Tuning a minibinder against an acetolactate synthase small subunit

The target comes from the small subunit of Anaeromyxobacter acetolactate synthase: MVEKIEQLPSGNIHTLSLLVENKPAVLQRIAGLFARRGYNIESLAVGPTERPEYSRMTVVVRLTQRPVEQAIRQLQKLIPVIEVKELSPNDKIERELVLIKIKTPEKNHAELRAIADTYEAQIVDVSPDALMIEATGTAAKLDALEERLAVFGITELCRSGAIALERGFKTLAPPHLKEG

The starting design is a 70-residue minibinder: RRSRRRRALVFRLIALAARLAYRPGFSAFYRAKNGSFMLSYGNRQLTFSGDDLDDDAYDKAERFVEAVLR

Predicted complex (target, then binder):
């Protein structure tokens, strides 16, 4: 019985980077498309870019029956969407952020500081009975940190969706701006 | 179970957050694996995780958005 071989029927996790106009309802239209088409969103992050007119969305989706190219074409038809690109696993830098609150007596603080140092994490708040730890990194790094800290009593945890950029010199350039 | 209801809630929260998406300094994220949802604008932040992502979360998020838009 080879149960471990059947891990994921889809197996297809895709990271999409979208450059969108900062206009009312743009995010709602994108979310509506995903909902109507039944796309499974594993994570989503949206925020500002180097240009105030645009926002970047990083969407990690799982697709089982449809090629990712179909999702890209559908997103490209939305007028506020300037550009959509799938970032391949070997051509991207992808990072997450986590904040972890631990309720623990002060005697444990030295050990927690040592763990934070090992993972290049930061202690960002200290109180008599609690610490808050901030970390960034790959999903694997943050998963390991969370496991290491679990024995101390994690009381709150918030972890972002992934953000990602393509490696190298290429950018998601707005279509109208190359030349003034 | 709650997976379908949670997905519908997440899309409603995303739609609510979209009212802020045209403003500088806005960001948001969602992570399905641990149910994390966050809205940030300026130095204000609202965060939910795990089982905190429930029907009451929408009301809190709506008040956050209204306060920012005021």
């Amino acid at each position: 019985m080879v149960e471990k071989i059947e891990q994921l029927p889809s197996g297809n996790i895709h990271t999409l980077s979208l450059l969108v106009e900062n206009k009312p309802a743009v995010l709602q239209r994108i979310a509506g498309l995903f909902a109507r088409r039944g796309y499974n969103i594993e994570s989503l992050a949206v925020g500002p870019t180097e240009r105030p007119e645009y926002s970047r969305m990083t969407v990690v989706v799982r697709l089982t029956q449809r090629p990712v190219e179909q999702a890209i074409r559908q997103l490209q038809k939305l007028i506020p969407v300037i550009e959509v690109k799938e970032l391949s696993p070997n051509d991207k830098i992808e990072r997450e952020l986590v904040l972890i609150k631990i309720k623990t007596p002060e005697k444990n603080h030295a050990e927690l500081r040592a763990i934070a140092d090992t993972y290049e994490a930061q202690i960002v708040d200290v109180s008599p009975d609690a610490l808050m730890i901030e970390a960034t990194g790959t999903a694997a790094k943050l998963d390991a940190l969370e496991e290491r800290l679990a024995v101390f009593g994690i009381t709150e945890l918030c972890r972002s969706g992934a953000i990602a950029l393509e490696r190298g010199f290429k950018t998601l350039a707005p279509p109208h701006l190359k030349e003034g | 179970r709650r997976s379908r209801r949670r997905r519908a809630l997440v899309f409603r929260l995303i739609a609510l957050a979209a009212r802020l998406a045209y403003r500088p300094g806005f960001s948001a994220f969602y992570r399905a694996k641990n149910g994390s949802f966050m809205l940030s604008y300026g130095n204000r932040q609202l965060t939910f995780s795990g089982d905190d992502l429930d029907d009451d979360a929408y009301d809190k998020a709506e008040r956050f958005v209204e306060a920012v838009l005021r």

The site has three parts. The binder's helix lies against a target helix carrying L27, A31 and F34. Its first strand forms backbone hydrogen bonds with target L44 and V46, and its sheet reaches across to target C158, R159 and S160. All structures here are computed, so every binding effect is a prediction rather than a measurement.

Q: Judge the A18G/F29H mutant: does predicted binding drop?

A: No, it climbs sharply. Helix position 18 gives up packing against target L27 and Q28. In the first strand, H29 keeps target A45 and S160, and trades contact with C158 and R159 for a hydrogen bond to the G161 backbone. Either mutation could be responsible, and both enter the running best.

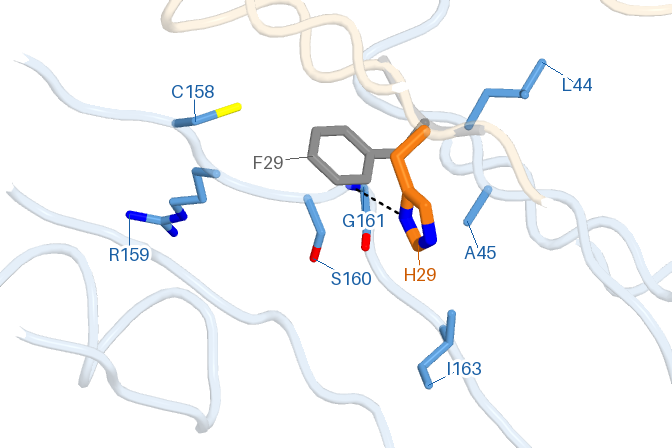
F29H near target A45, S160 and G161, with the old side chain gray, the new one orange and target residues blue. In every panel, a dashed line is a polar contact in that particular model; only those that persist from model to model count as bonds in the text.

Q: Is I14A/M38E predicted to be a stronger binder?

A: No, far weaker, with no reliable bound arrangement. Helix residue I14 had rested on target L27, A31 and L44, and second-strand M38 on target C158 and S160. Shrinking one hydrophobic side chain and charging another plausibly undermines both patches. Neither mutation is kept.

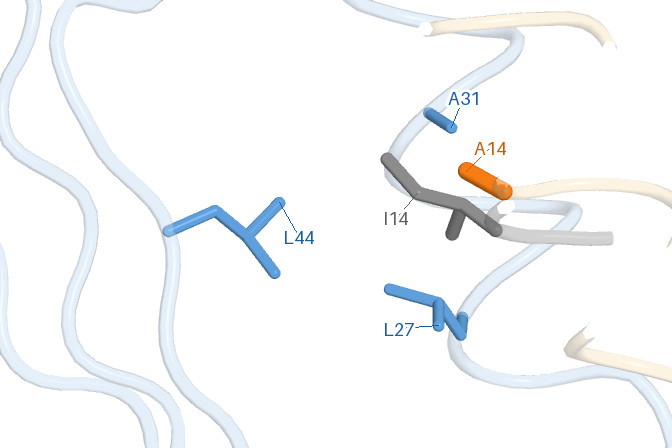
I14A beside target L27, A31 and L44.

Q: Would the modeled binder bind better or worse after M38Y/T47M?

A: Worse, so the running best stands. Y38 loses methionine's contacts with target C158 and S160, while third-strand position 47 touches C158 either way. The lost packing may be the cost.

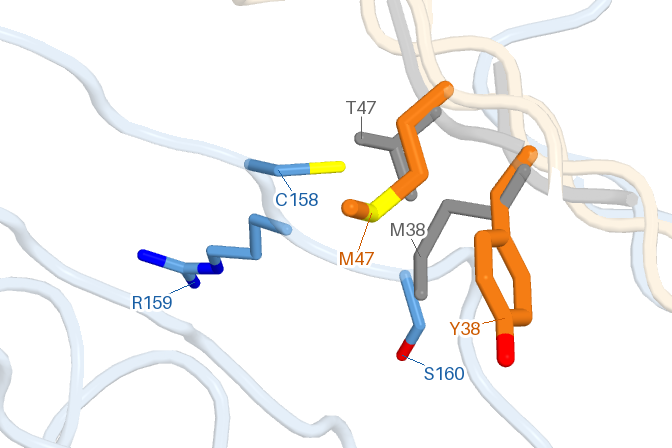
M38Y/T47M beside target C158, R159 and S160.

Q: Could A21M/S49V cost the binder some of its predicted grip?

A: No, the grip tightens greatly. Loop residue A21 touched only target L27, whereas the longer methionine also reaches V20 and V26. In the third strand, V49 exchanges serine's hydrogen bond to the target L157 backbone for packing on C158. Both probably bury more hydrophobic surface, and both join the running best.

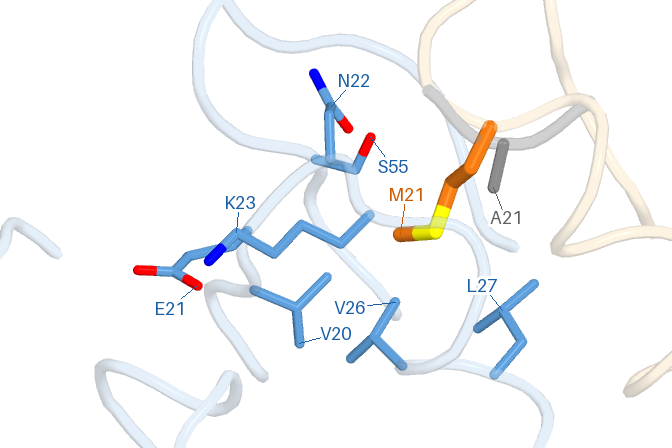
A21M among target V20, V26 and L27.

Q: Does Y22F/H29F lose predicted affinity?

A: No, it is roughly preserved. Without its hydroxyl, loop residue 22 keeps target P24 but loses N22. F29 gives up the hydrogen bond to target G161 and regains C158, which suggests that bond is dispensable. The running best stays.

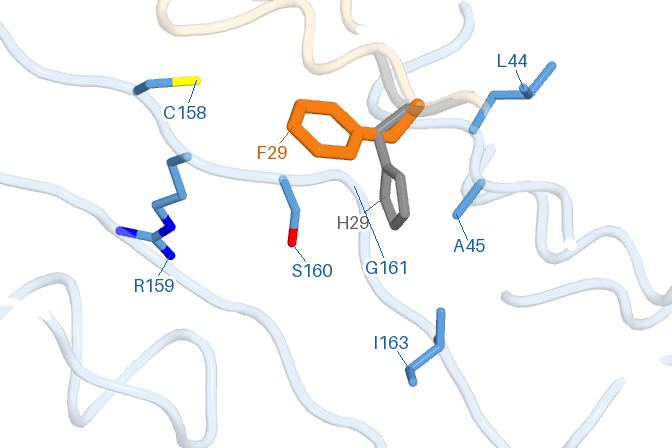
H29F near target A45, C158 and G161.

Q: Judge H29F/A32K: does computed binding drop?

A: No, it holds about steady. F29 again swaps its hydrogen bond for packing. Loop residue K32 adds a salt bridge to target E42 and a hydrogen bond to N40, perhaps too exposed to water to pay off. The pair is set aside.

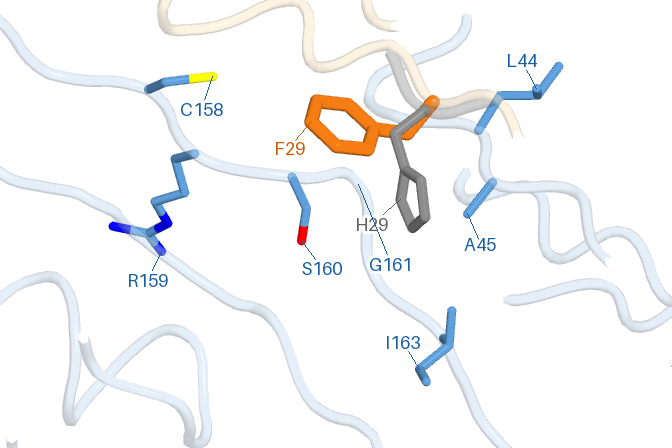
H29F beside target A45, C158, R159 and S160.

Q: Is A28E/V49L expected to bind more strongly?

A: No, much more weakly, so it is dropped. First-strand E28 keeps the backbone hydrogen bond to target V46 but puts a charge near hydrophobic side chains, a likely penalty. The larger L49 touches target E156 as well as C158, while binder N34 loses target L157.

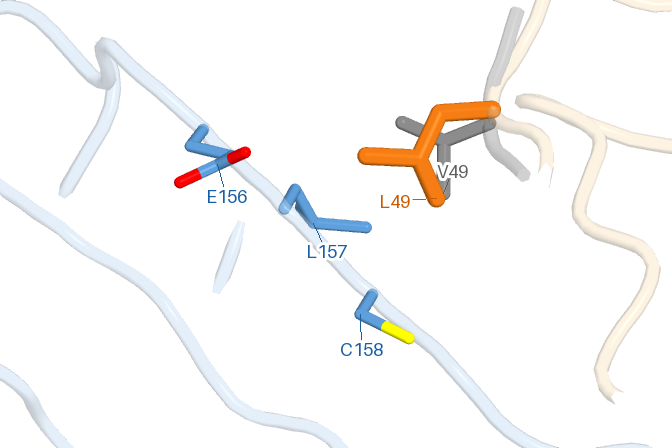
V49L beside target E156, L157 and C158.

Q: Would predicted binding be better or worse after I14Y/A17L?

A: Far worse. Y14 leaves target L27 and A31 for L44 and V46, hydrogen bonding to the L44 backbone. Its helix neighbor L17 finds no lasting contact where alanine grazed target L27. The ring may be too bulky for isoleucine's niche, and neither mutation stays.

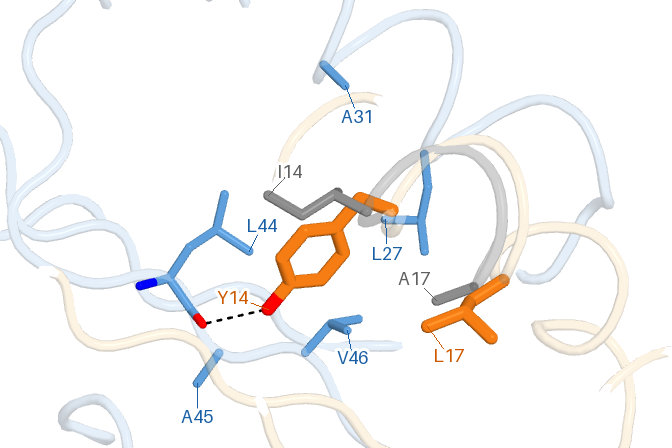
I14Y/A17L near target L27, A31, L44 and V46.

Q: Could F11M/A28S loosen the modeled grip?

A: Yes, it loosens, and the pair is discarded. Helix residue M11 retains target F34, A35 and I41 and adds A31, while S28 keeps the backbone bond to target V46. Elsewhere, contacts with target P24, G161 and C158 slip away. Polar serine may suit its hydrophobic surroundings poorly.

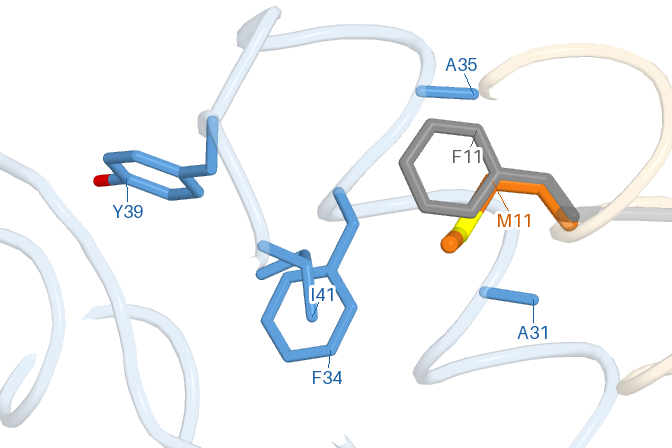
F11M against target A31, F34, A35 and I41.

Q: Does M21V/Y30Q lose computed affinity?

A: Yes, a great deal, and no dependable complex emerges. Valine probably lacks methionine's reach toward target V20 and V26, and glutamine removes a first-strand ring that lay against target I41. The running best keeps M21 and Y30.

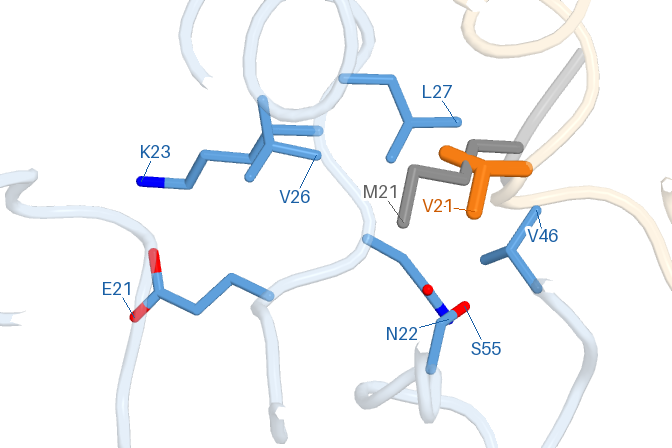
M21V near target V26, L27 and V46.

Q: Judge A15Y/A28E: does predicted binding drop?

A: Yes, steeply, so neither is kept. Helix position 15 still touches target Q28, and position 28 still bonds to target V46, so the contacts offer little explanation. Both E28 mutants fare badly, casting suspicion on the charge without isolating it.

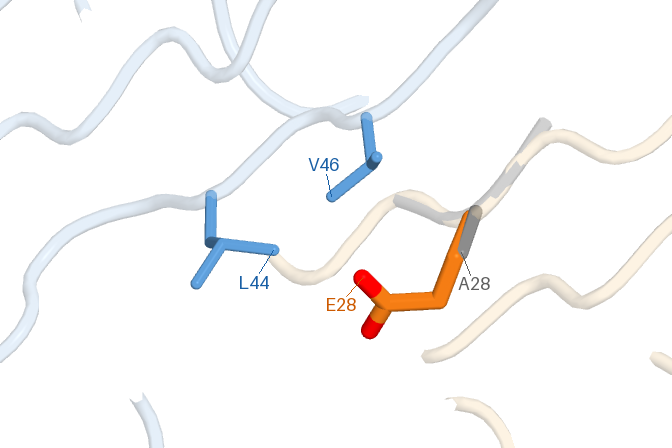
A28E beside target L44 and V46.

Q: Is F11L/N34A a stronger binder in the model?

A: No, it binds about as well. L11 keeps target F34 and A35 and trades I41 for A31, suggesting that a ring is optional here. Loop residue A34 only brushes target L157, where asparagine packed. The running best is unchanged.

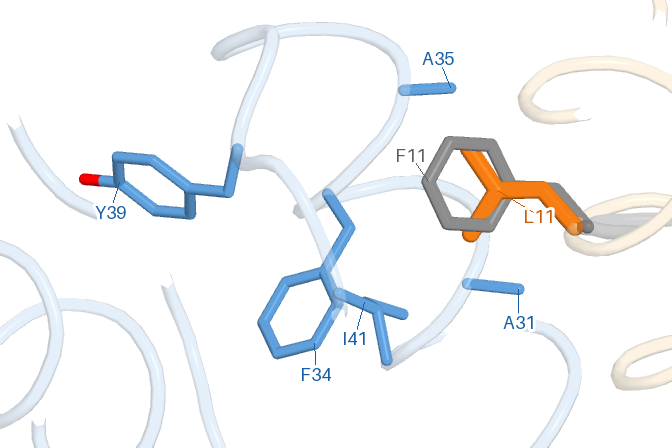
F11L near target A31, F34, A35 and I41.

Q: Would the binder be expected to do better or worse after A17E/R31H?

A: Much worse, and both are dropped. In the first strand, H31 replaces arginine's salt bridge to target E96 with hydrogen bonds to E96 and R159. E17 brings a charge close to target L27 and V46. Either could hurt, despite a new salt bridge from binder K33 to target D143.

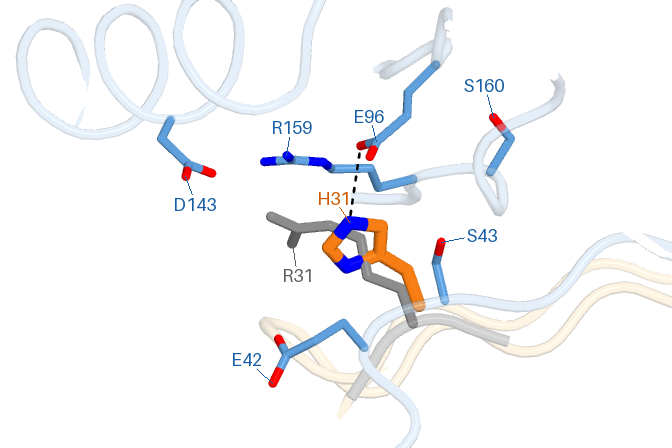
R31H among target S43, E96, D143 and R159.

Q: Could R19H/M38W cost some predicted grip?

A: No, it stays much as before. Helix residue H19 gains a hydrogen bond to target Q28, and the broad W38 ring adds target L97 and S160 to C158. Lost packing elsewhere on target L27 and P24 may offset this. The pair is not adopted.

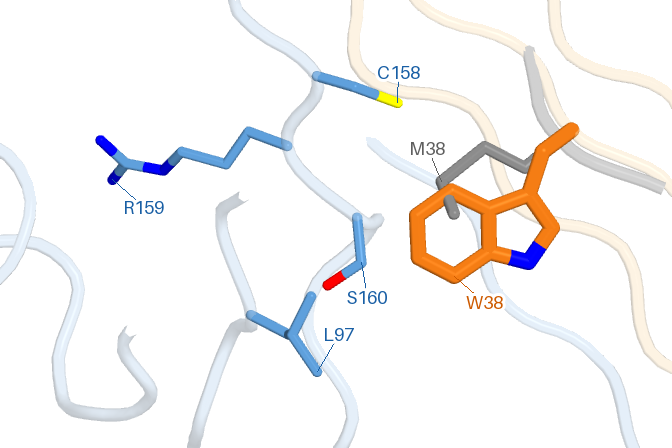
M38W beside target L97, C158 and S160.

Q: Does G18W/A32G lose modeled affinity?

A: Yes, heavily, so it is discarded. W18 presses on target P24 and L27, which glycine only skimmed, while binder I14 and A15 lose target A31 and Q28, as though the ring props the helix away. G32 keeps its backbone bond to target E42 but loses the packing.

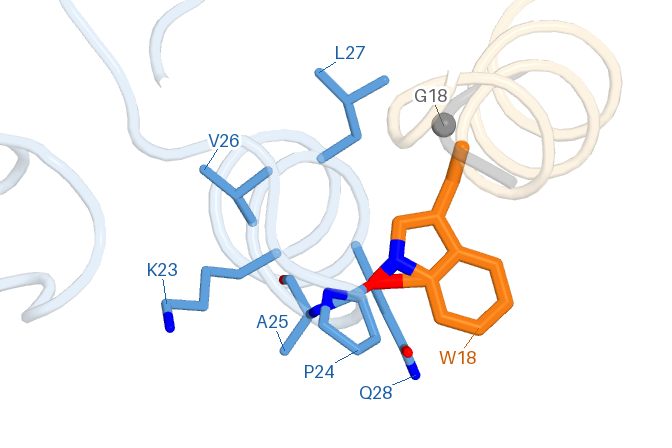
G18W against target P24, L27 and Q28.

Q: Judge F11W/M21L: does computed binding drop?

A: Yes, it drops, leaving the running best in place. W11 adds target A31 to phenylalanine's contacts, but binder I14 loses target L27. L21 exchanges target V20 for the polar N22. Crowding at 11 or shorter reach at 21 could explain it.

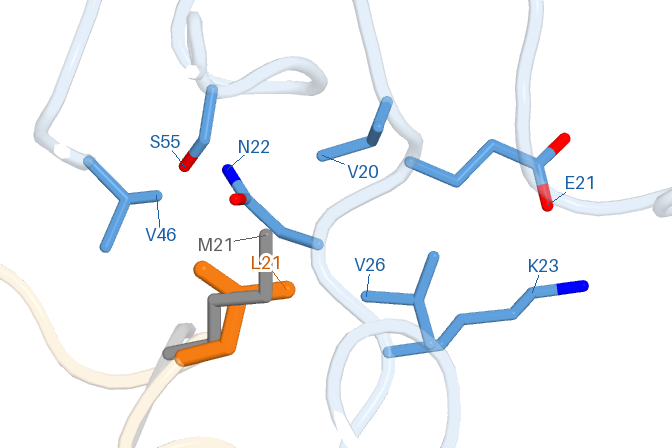
M21L near target V20, N22 and V26.

Q: Is Y22G/A28L predicted to be a stronger binder?

A: Yes, stronger, and it becomes the running best. L28 keeps the backbone bond and adds packing on target L44 and V46. G22 gives up target P24 and only grazes N22. The added hydrophobic contact is the likelier cause, though a more flexible loop may contribute.

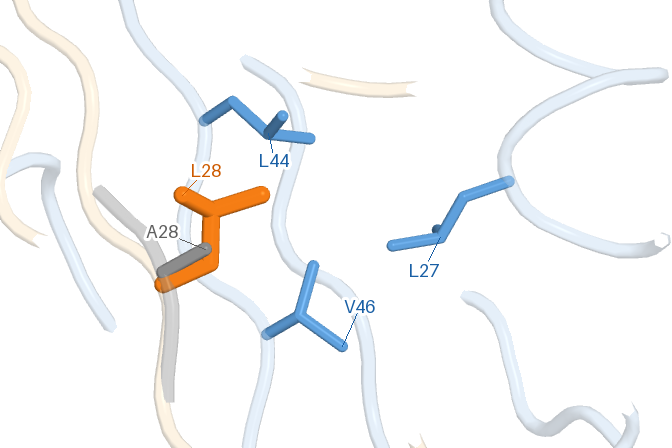
A28L beside target L27, L44 and V46.

The overall best carries A18G/A21M/Y22G/A28L/F29H/S49V, has a confidently modeled interface, and is predicted to bind far better than the start: RRSRRRRALVFRLIALAGRLMGRPGFSLHYRAKNGSFMLSYGNRQLTFVGDDLDDDAYDKAERFVEAVLR

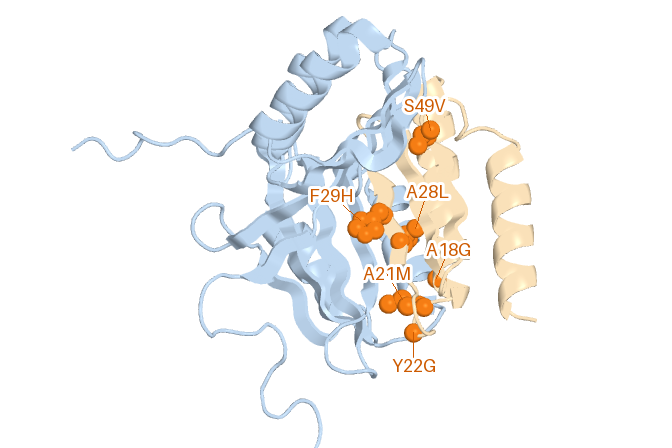
The final complex, with the target pale blue, the binder pale orange and side chains that differ from the start as orange spheres.

The predictions favor a binder that pairs its backbone at 28, 30 and 32 with target V46, L44 and E42, then surrounds that pairing with well-sized hydrophobic side chains. That means leucine at 28, methionine at 21 reaching target V20 and V26, isoleucine at 14 on target L27 and A31, and phenylalanine or leucine at 11 against target F34. Over target C158, they favor valine at 49 and methionine or tryptophan at 38.

They also favor keeping binder Y30 on target I41, binder R31 paired with target E96, and position 18 small, while 29 accepts histidine or phenylalanine. Because the mutations come in pairs, each preference is an inference. The things to avoid appear to be glutamate at 17, 28 or 38, bulk at 18, and trimming the side chains at 14 and 21.